Nanobody design against barstar, one step at a time

The target is barstar (barnase inhibitor) from Actinomadura: MTSLPPWLTLTSDPVRAAVDGHACRTRAALFHEAARALGFPDYFGHNWDAFLDCLRDLDRPVLTVARADELLAEEDPRDLAILLEILAERDVPTTLATASERMPGLRTRLAAALPSPER

The starting binder is this nanobody, numbered sequentially along its chain: QVKLEESGGGLVQAGGSLRLSCAASGSISSIYSIGWFRQAPGKEREFVADIKGLRGRLYYADSVKGRFTIYRDNYKNTVYLQMNSLKPEDTAVYYCNAFDWSSMEDYWGQGTQVTVSS

Predicted structure:
Amino acid sequence: MTSLPPWLTLTSDPVRAAVDGHACRTRAALFHEAARALGFPDYFGHNWDAFLDCLRDLDRPVLTVARADELLAEEDPRDLAILLEILAERDVPTTLATASERMPGLRTRLAAALPSPER
Amino acid sequence: QVKLEESGGGLVQAGGSLRLSCAASGSISSIYSIGWFRQAPGKEREFVADIKGLRGRLYYADSVKGRFTIYRDNYKNTVYLQMNSLKPEDTAVYYCNAFDWSSMEDYWGQGTQVTVSS
């Protein structure tokens, strides 16, 4: 990965986060926290297909995640890749925040999860 | 549940071509990726090519780029792997794989043998 996509920002600065990565180490926990933070309807089905549908219905959603190095950290790497593709597809401005000492680990996970440039 | 049926394997001389087919049936509306892996005797199963994601992007292992082409026929729910310029190193059992992102389950075909003689 040579650069971040325009919708994605990484920072070690303090942020007002909608979601805490520590509370979202699993897929199920992420669906619960994101549904609360983004205001998904009660019928949200708690799967990736439903997550995309709910996100499509929102007006200009944004996402800020604290301790982002922990986001989906207990899941197969495909989960983070799917999340990032959904955010890219809906052009959701996304800020991933974590402490400076944890930033290299986050960047490694993002490099593996983001689509490679054309090769 | 998804059922995958592979066909098209066989014996071919080096430099030759084969086309593999994978027909998908069942509950296929949530398939996020579909493609091919292969396994040679005594080796781990390795990725070959797939059609993946919301935009249906094509991905290839470095070892097959420029020689193999993956494509689909949406009317038949079938994915093809056109294999050109085959080498003895391509000898393996080729498995179709589909990944359902609603259930987070992988489905596998039975495998089809490809043998490339020198």

Every structure here is a model, and every verdict on binding is a prediction drawn from the modelled interface, not a measurement.

We begin with three mutations in the binder: leucine 54 to aspartate, methionine 104 to glutamate and aspartate 106 to glutamine. Leu54, in CDR2, lies against the target's Leu52, Glu85, Ile86 and Glu89. In CDR3, Met104 rests on the target's Arg27, and Asp106 forms a salt bridge with its Arg78. The calculation strongly disfavors this step, and no reliable pose emerges. An acid beside two glutamates and a lost charge pair are both plausible causes.

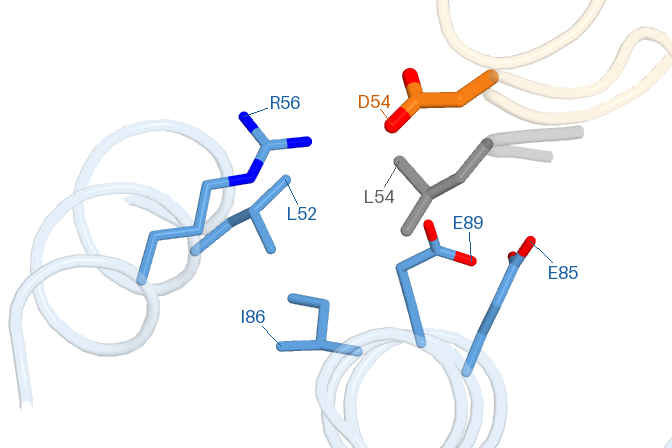
Leucine 54 to aspartate, overlaid on the earlier pose near the target's Leu52, Glu85 and Glu89, with old side chain gray, new orange and target blue. In every panel, a dashed line is a polar contact in that particular model; the description keeps to bonds found in a majority of the models.

Back on the starting design, we take tyrosine 32 to aspartate and serine 102 to alanine. Tyr32, in CDR1, covers the target's Ile82 and Glu85 and hydrogen bonds to that glutamate; Ser102, in CDR3, only brushes the target's Asn47. This pair is also heavily disfavored. The model cannot place the binder with confidence, perhaps because a ring has given way to a charge that Glu85 would repel.

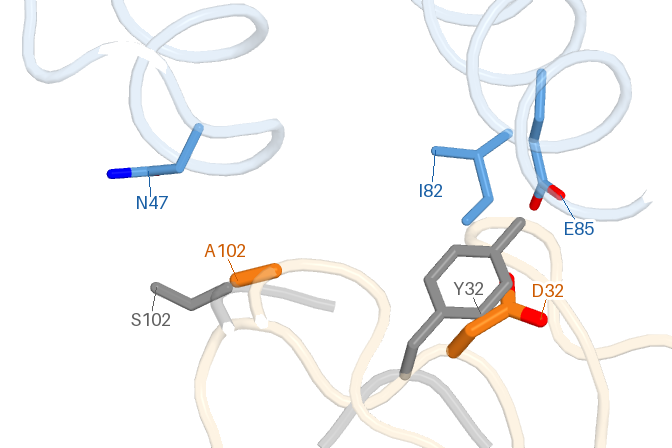
Tyrosine 32 to aspartate and serine 102 to alanine, with the target's Asn47, Ile82 and Glu85.

Next come serine 29 to proline, at a CDR1 position with no lasting target contact, and aspartate 106 to lysine, at the salt bridge to Arg78. The result is strongly disfavored. Pro29 grazes the target's Asp49 and the binder's Met104 reaches Ile82, but Lys106 puts a positive charge near Arg78. That repulsion is the likelier culprit, though the proline may contribute.

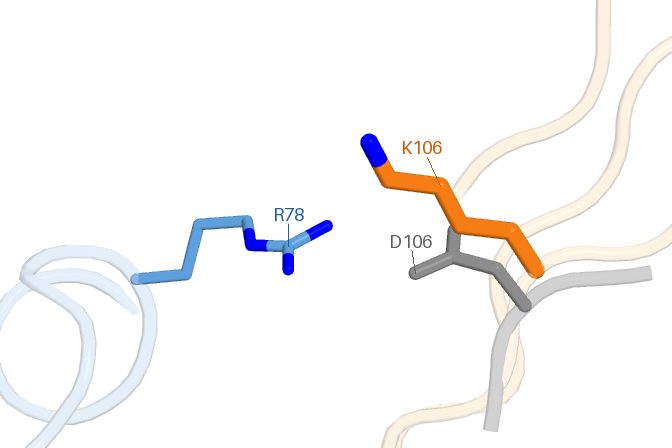
Aspartate 106 to lysine, with the target's Arg78.

Now we try serine 102 to valine alone, where the serine scarcely meets the target's Asn47. The calculation favors it, and it becomes the best design so far. Valine settles against Asn47, so a little extra bulk probably turns a glancing contact into a useful one.

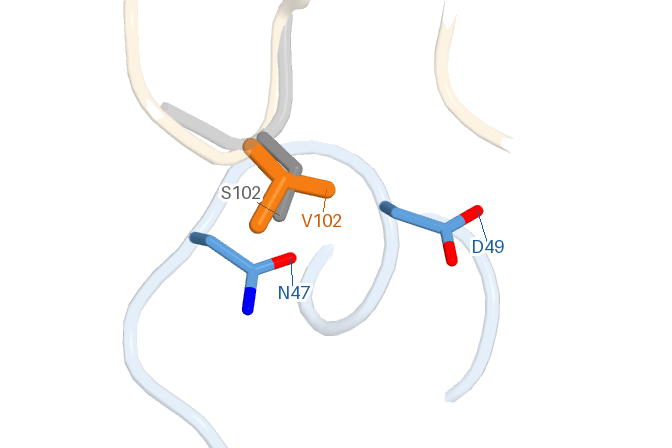
Serine 102 to valine, with the target's Asn47 and Asp49.

On that background we make serine 30 to glycine, phenylalanine 99 to tyrosine and tryptophan 101 to leucine. Ser30, in CDR1, has no steady partner. In CDR3, Phe99 leans on the target's Arg78, while Trp101 spreads across its Trp48, Asp49, Leu52, Ile82 and Ile86. The combination is favored, and all three mutations carry forward.

Gly30 stays clear of the target, and Tyr99 touches Ile82 as well as Arg78. Leu101 gives up Leu52 and Ile86, but its backbone now hydrogen bonds to the backbone of the target's Trp48 and Asp49. The binder's Val102 shifts from Asn47 to Asp49, and its Met104 gains the target's Phe31 and Asn47. The smaller side chain at 101 may let the loop sit closer, although this step cannot apportion the credit.

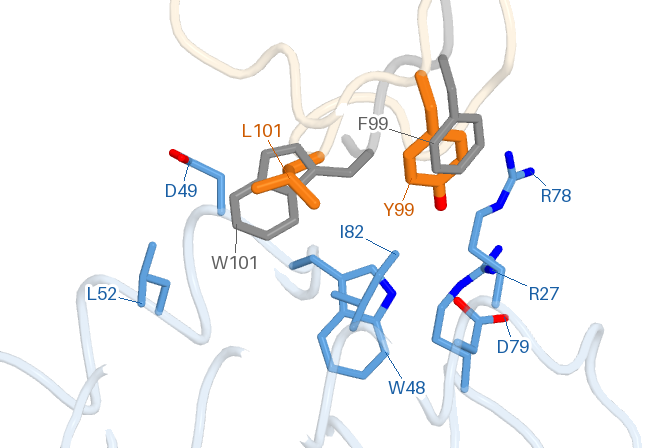
Tryptophan 101 to leucine and phenylalanine 99 to tyrosine, with the target's Trp48, Asp49, Arg78 and Ile82.

We turn to CDR1, with glycine 30 to aspartate and tyrosine 32 to leucine. The glycine has no regular contact, whereas the tyrosine packs on the target's Ile82 and bonds to Glu85. Against the best design so far, this is strongly disfavored, with no dependable pose. Leucine offers neither ring nor hydroxyl, and Asp30 may also bring an acid too near the target's Asp49.

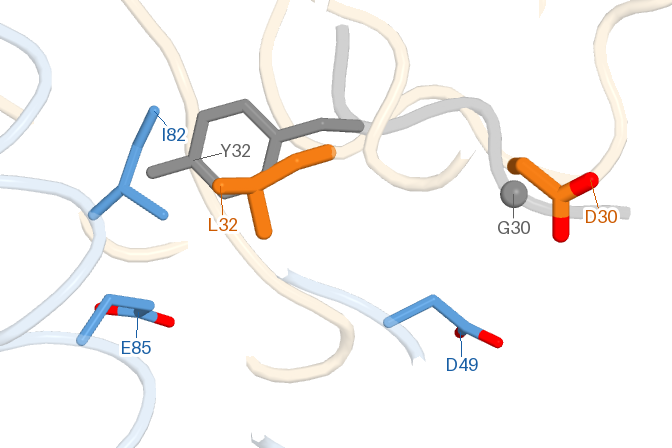
Tyrosine 32 to leucine and glycine 30 to aspartate, with the target's Asp49, Ile82 and Glu85.

What about tyrosine 99 to phenylalanine, which removes just the hydroxyl from the ring lying on the target's Arg78 and Ile82? The calculation disfavors it by a wide margin. Phenylalanine touches the same residues, so the contacts do not explain the drop. The hydroxyl seems to matter in this background, for a reason we cannot see.

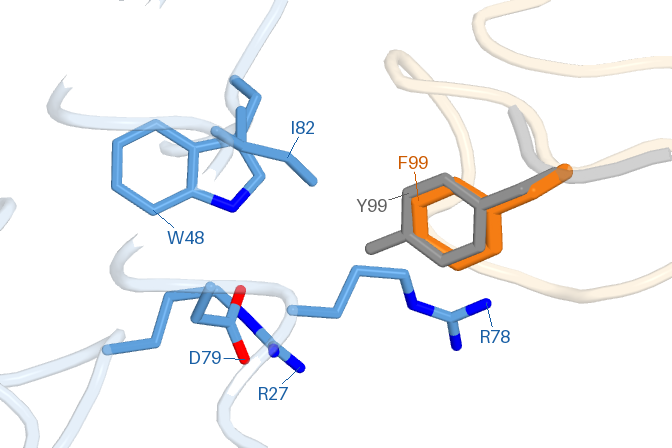
Tyrosine 99 to phenylalanine, with the target's Arg78, Asp79 and Ile82.

The following step pairs tyrosine 99 to leucine with leucine 101 to arginine. The old residues share the target's Ile82, with Tyr99 also on Arg78 and Leu101 on Trp48 and Asp49. Together the mutations are strongly disfavored, and the pose becomes uncertain. Losing the ring could be responsible, as could putting a charge on a largely hydrophobic patch.

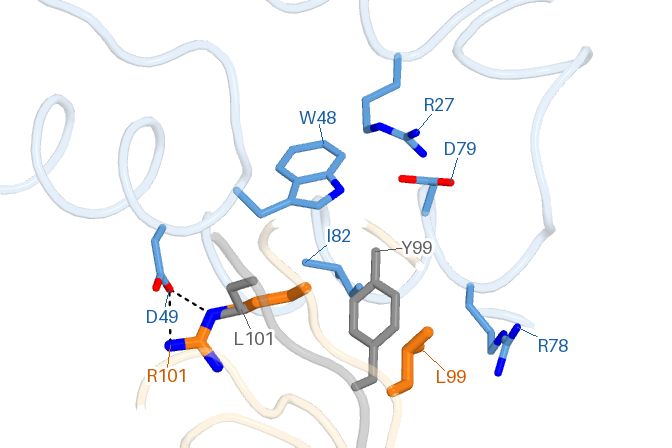
Leucine 101 to arginine and tyrosine 99 to leucine, with the target's Trp48, Asp49, Arg78 and Ile82.

Then we take tyrosine 99 to arginine, again replacing the ring on Arg78 and Ile82. This too is sharply disfavored. There is no trustworthy pose to inspect, but a positive side chain would be an awkward neighbor for the target's Arg78.

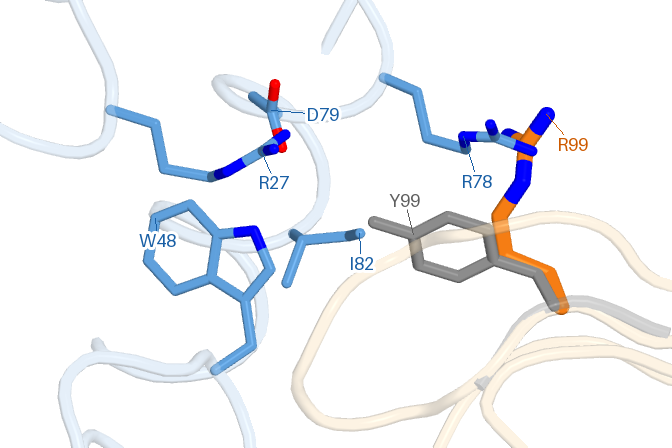
Tyrosine 99 to arginine, overlaid on the earlier pose near the target's Arg78 and Ile82.

Further along CDR3 is methionine 104 to glutamine. In the best design so far, the methionine nestles among the target's Arg27, Phe31, Asn47 and Trp48. The calculation strongly disfavors the swap and finds no convincing pose. Glutamine is similar in length, which suggests that the target's aromatic rings need a nonpolar partner.

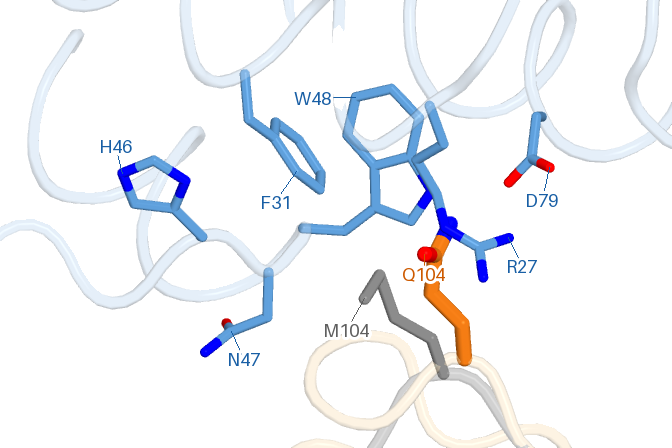
Methionine 104 to glutamine, overlaid on the earlier pose near the target's Arg27, Phe31, Asn47 and Trp48.

Now we combine leucine 54 to methionine, leucine 101 to asparagine and methionine 104 to tryptophan. Leu54 lies by the target's Leu52 and Ile86, Leu101 by Trp48 and Ile82, and Met104 by Phe31 and Trp48. The set is heavily disfavored, leaving the binder without a clear placement. Asparagine may be too polar or tryptophan too bulky; we cannot separate the effects.

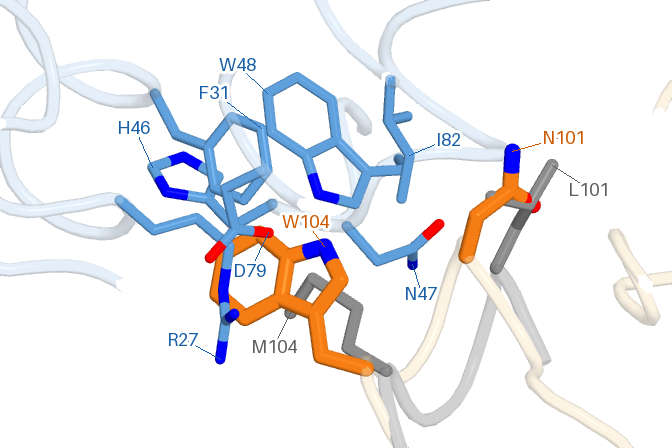
Methionine 104 to tryptophan and leucine 101 to asparagine, overlaid on the earlier pose near the target's Phe31, Trp48 and Ile82.

With tyrosine 99 to tryptophan, a larger ring replaces the one against the target's Arg78 and Ile82. It is strongly disfavored, and the model settles on no firm pose. Being aromatic is apparently not enough here.

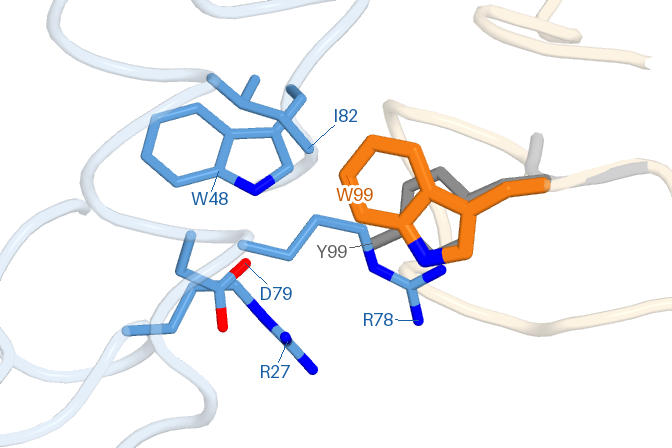
Tyrosine 99 to tryptophan, overlaid on the earlier pose near the target's Arg78 and Ile82.

In CDR2 we try leucine 54 to serine. The leucine touches the target's Leu52, Glu85, Ile86 and Glu89, and its backbone hydrogen bonds to Glu85. The calculation comes out strongly against it. Serine keeps that backbone bond and adds a hydrogen bond to Glu89, but the packing disappears, as does the salt bridge from the binder's Arg55 to Glu89. The new bond probably cannot repay those losses.

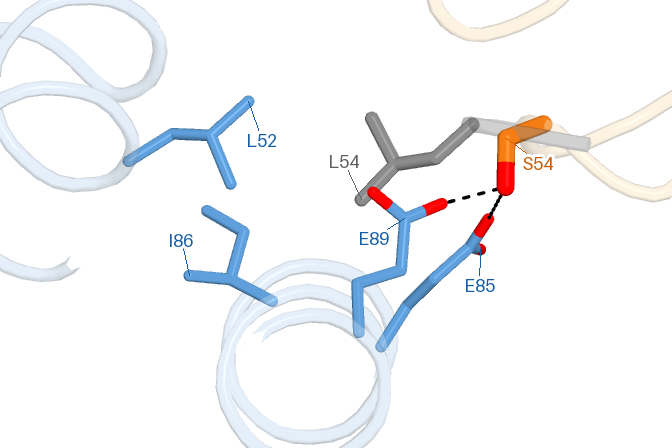
Leucine 54 to serine, with the target's Leu52, Glu85, Ile86 and Glu89.

Next is tyrosine 99 to valine, at the contact with the target's Arg78 and Ile82. Once more the mutation is strongly disfavored, with no credible pose. Valine is presumably too short to span those residues, and it lacks the hydroxyl.

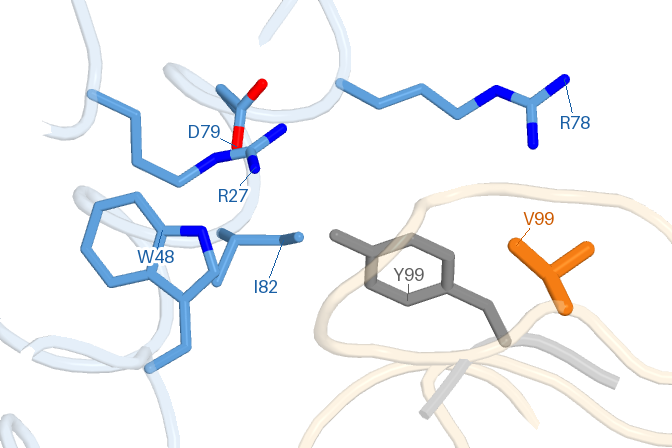
Tyrosine 99 to valine, with the target's Arg78 and Ile82.

Tyrosine 99 to glutamate offers an acid in place of the ring on Arg78 and Ile82. The calculation strongly disfavors it and yields no secure pose. Glutamate might have paired with Arg78, but the target's Asp79 is also nearby. Taken together, the substitutions suggest that this site needs tyrosine's shape and hydroxyl in combination.

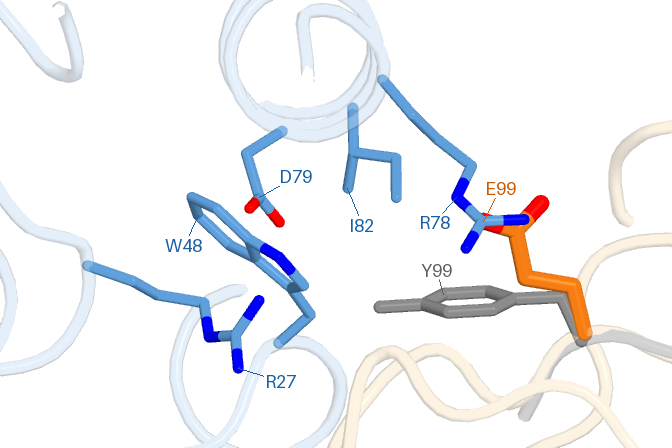
Tyrosine 99 to glutamate, overlaid on the earlier pose near the target's Arg78, Asp79 and Ile82.

We move to glycine 53 to alanine and valine 102 to arginine. Gly53, in CDR2, just skims the target's Glu85, and Val102 rests against its Asp49. This pair is favored and gives us a new best design so far.

Arg102 forms a salt bridge with Asp49. Ala53 has no steady contact, yet its neighborhood shifts: the binder's Arg55 now pairs with Glu85 and lies along the target's Ala88 and Glu89. Meanwhile the binder's Tyr32 and Leu54 lose their hydrogen bonds to Glu85, and Leu54 leaves Leu52. Better charge pairing is a likely reason for the gain, though neither mutation is tested alone.

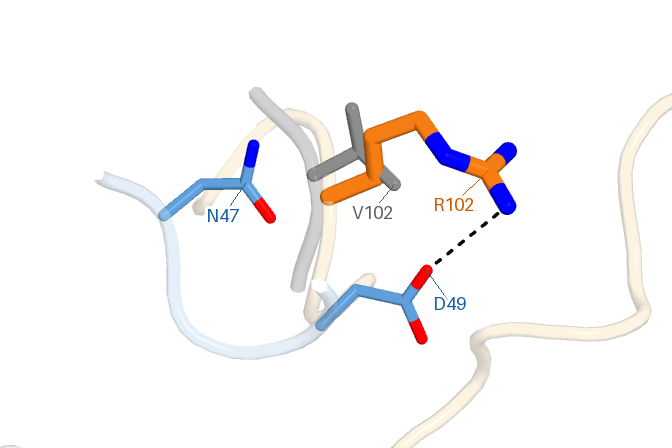
Valine 102 to arginine, with the target's Asn47 and Asp49.

From this design we try leucine 101 to arginine by itself. The leucine sits on the target's Trp48 and Asp49, held by backbone hydrogen bonds. The mutation is strongly disfavored. Arginine keeps those contacts and even adds a salt bridge to Asp49, so the contacts alone do not account for the result. It may be too large for the site, or may compete with the binder's Arg102.

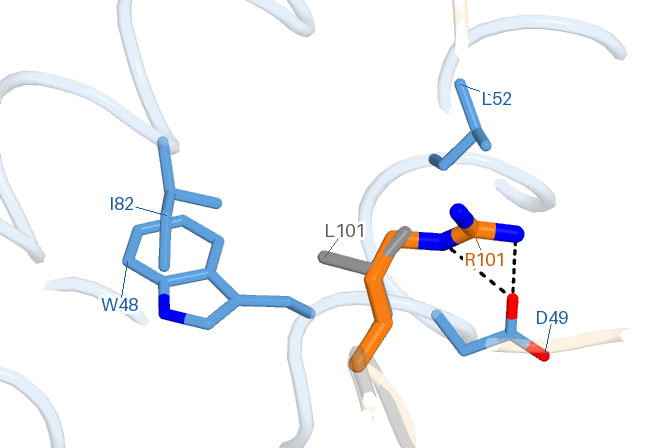
Leucine 101 to arginine, with the target's Trp48, Asp49, Leu52 and Ile82.

Now consider glycine 30 to alanine, leucine 54 to tyrosine and arginine 102 to threonine. Gly30 is by now just within reach of the target's Asp49, Leu54 lies on Glu85, Ile86 and Glu89, and Arg102 pairs with Asp49. The calculation disfavors this step, though less severely than the previous one. Ala30 meets Asp49, the binder's Tyr32 regains its bond to Glu85, and its Leu101 returns to Ile82. But Tyr54 touches only Glu85, Thr102 hardly reaches Asn47 or Asp49, and the binder's Arg55 loses its hold on Glu85, Ala88 and Glu89. The lost salt bridges and packing probably outweigh the gains.

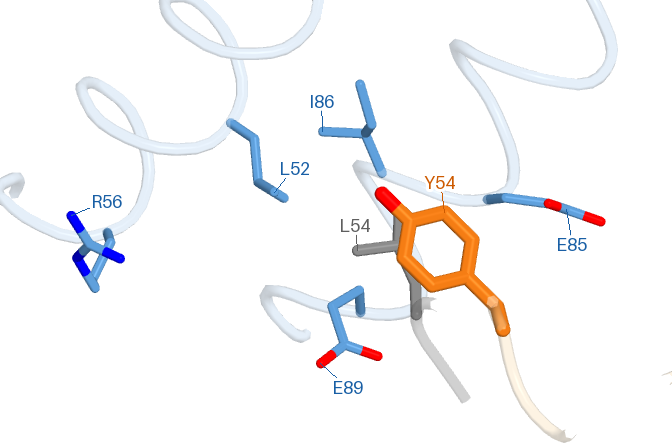
Leucine 54 to tyrosine, with the target's Glu85, Ile86 and Glu89.

We also take leucine 101 to tryptophan, restoring the starting residue at the contact with the target's Trp48 and Asp49. The reversal is strongly disfavored. Tryptophan again reaches Leu52, Ile82 and Ile86, but the backbone bond to Asp49 goes. The binder's Tyr32 bonds to Glu85, its Leu54 slips off Ile86, its Arg55 switches from Glu85 to Glu89, and its Leu58 loses a backbone bond to the target's Glu118. The large ring seems to buy local contact by displacing the rest of the binder.

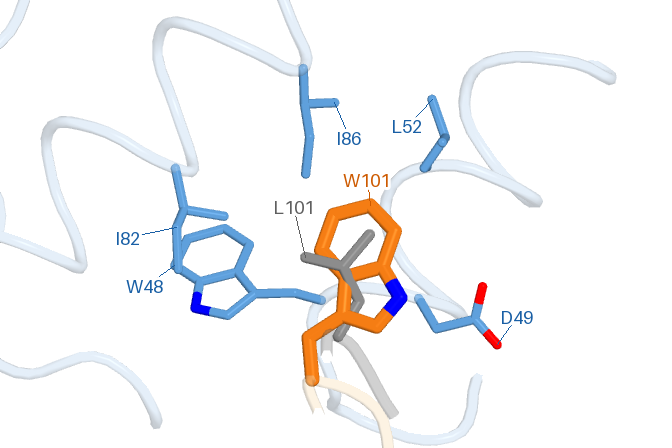
Leucine 101 to tryptophan, with the target's Trp48, Asp49, Leu52, Ile82 and Ile86.

The best design overall therefore carries Gly30, Ala53, Tyr99, Leu101 and Arg102. The calculation strongly favors it over the start and models its interface with confidence.

Its sequence is: QVKLEESGGGLVQAGGSLRLSCAASGSISGIYSIGWFRQAPGKEREFVADIKALRGRLYYADSVKGRFTIYRDNYKNTVYLQMNSLKPEDTAVYYCNAYDLRSMEDYWGQGTQVTVSS

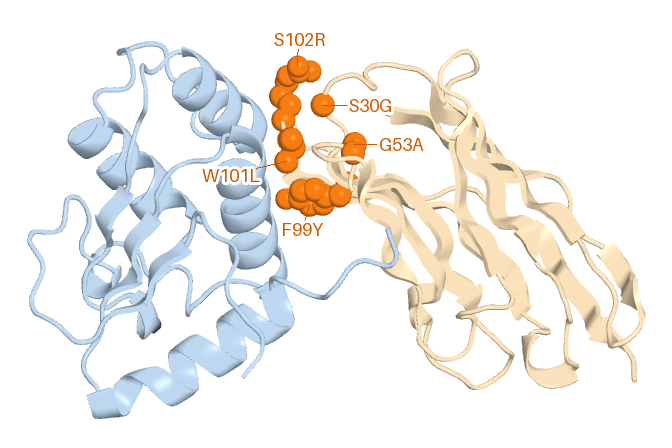
The final complex, target pale blue and binder pale orange, with side chains that differ from the start as orange spheres.

So what does this barstar want from a binder? In CDR3, the predictions favor tyrosine at 99 against the target's Arg78 and Ile82, a compact leucine at 101 with its backbone bonded to Trp48 and Asp49, and methionine at 104 beside Phe31 and Trp48. They favor leucine at 54 near Ile86 and, on less direct evidence, tyrosine at 32 over Ile82 and Glu85.

Around that core, the favored design matches charges: the binder's Arg102 with Asp49, Arg55 with Glu85, and Asp106 with Arg78. Its Arg57, Leu58, Tyr59, Tyr60 and Lys65 also meet the target's tail from Pro115 to Glu118, although no step mutates them.

The predictions argue against every replacement tried for Tyr99, against long or bulky side chains at 101, against polar ones at 54 and 104, and probably against like charges facing each other. Above all, they do not reward a new hydrogen bond, salt bridge or larger contact patch when it unsettles the fit around it.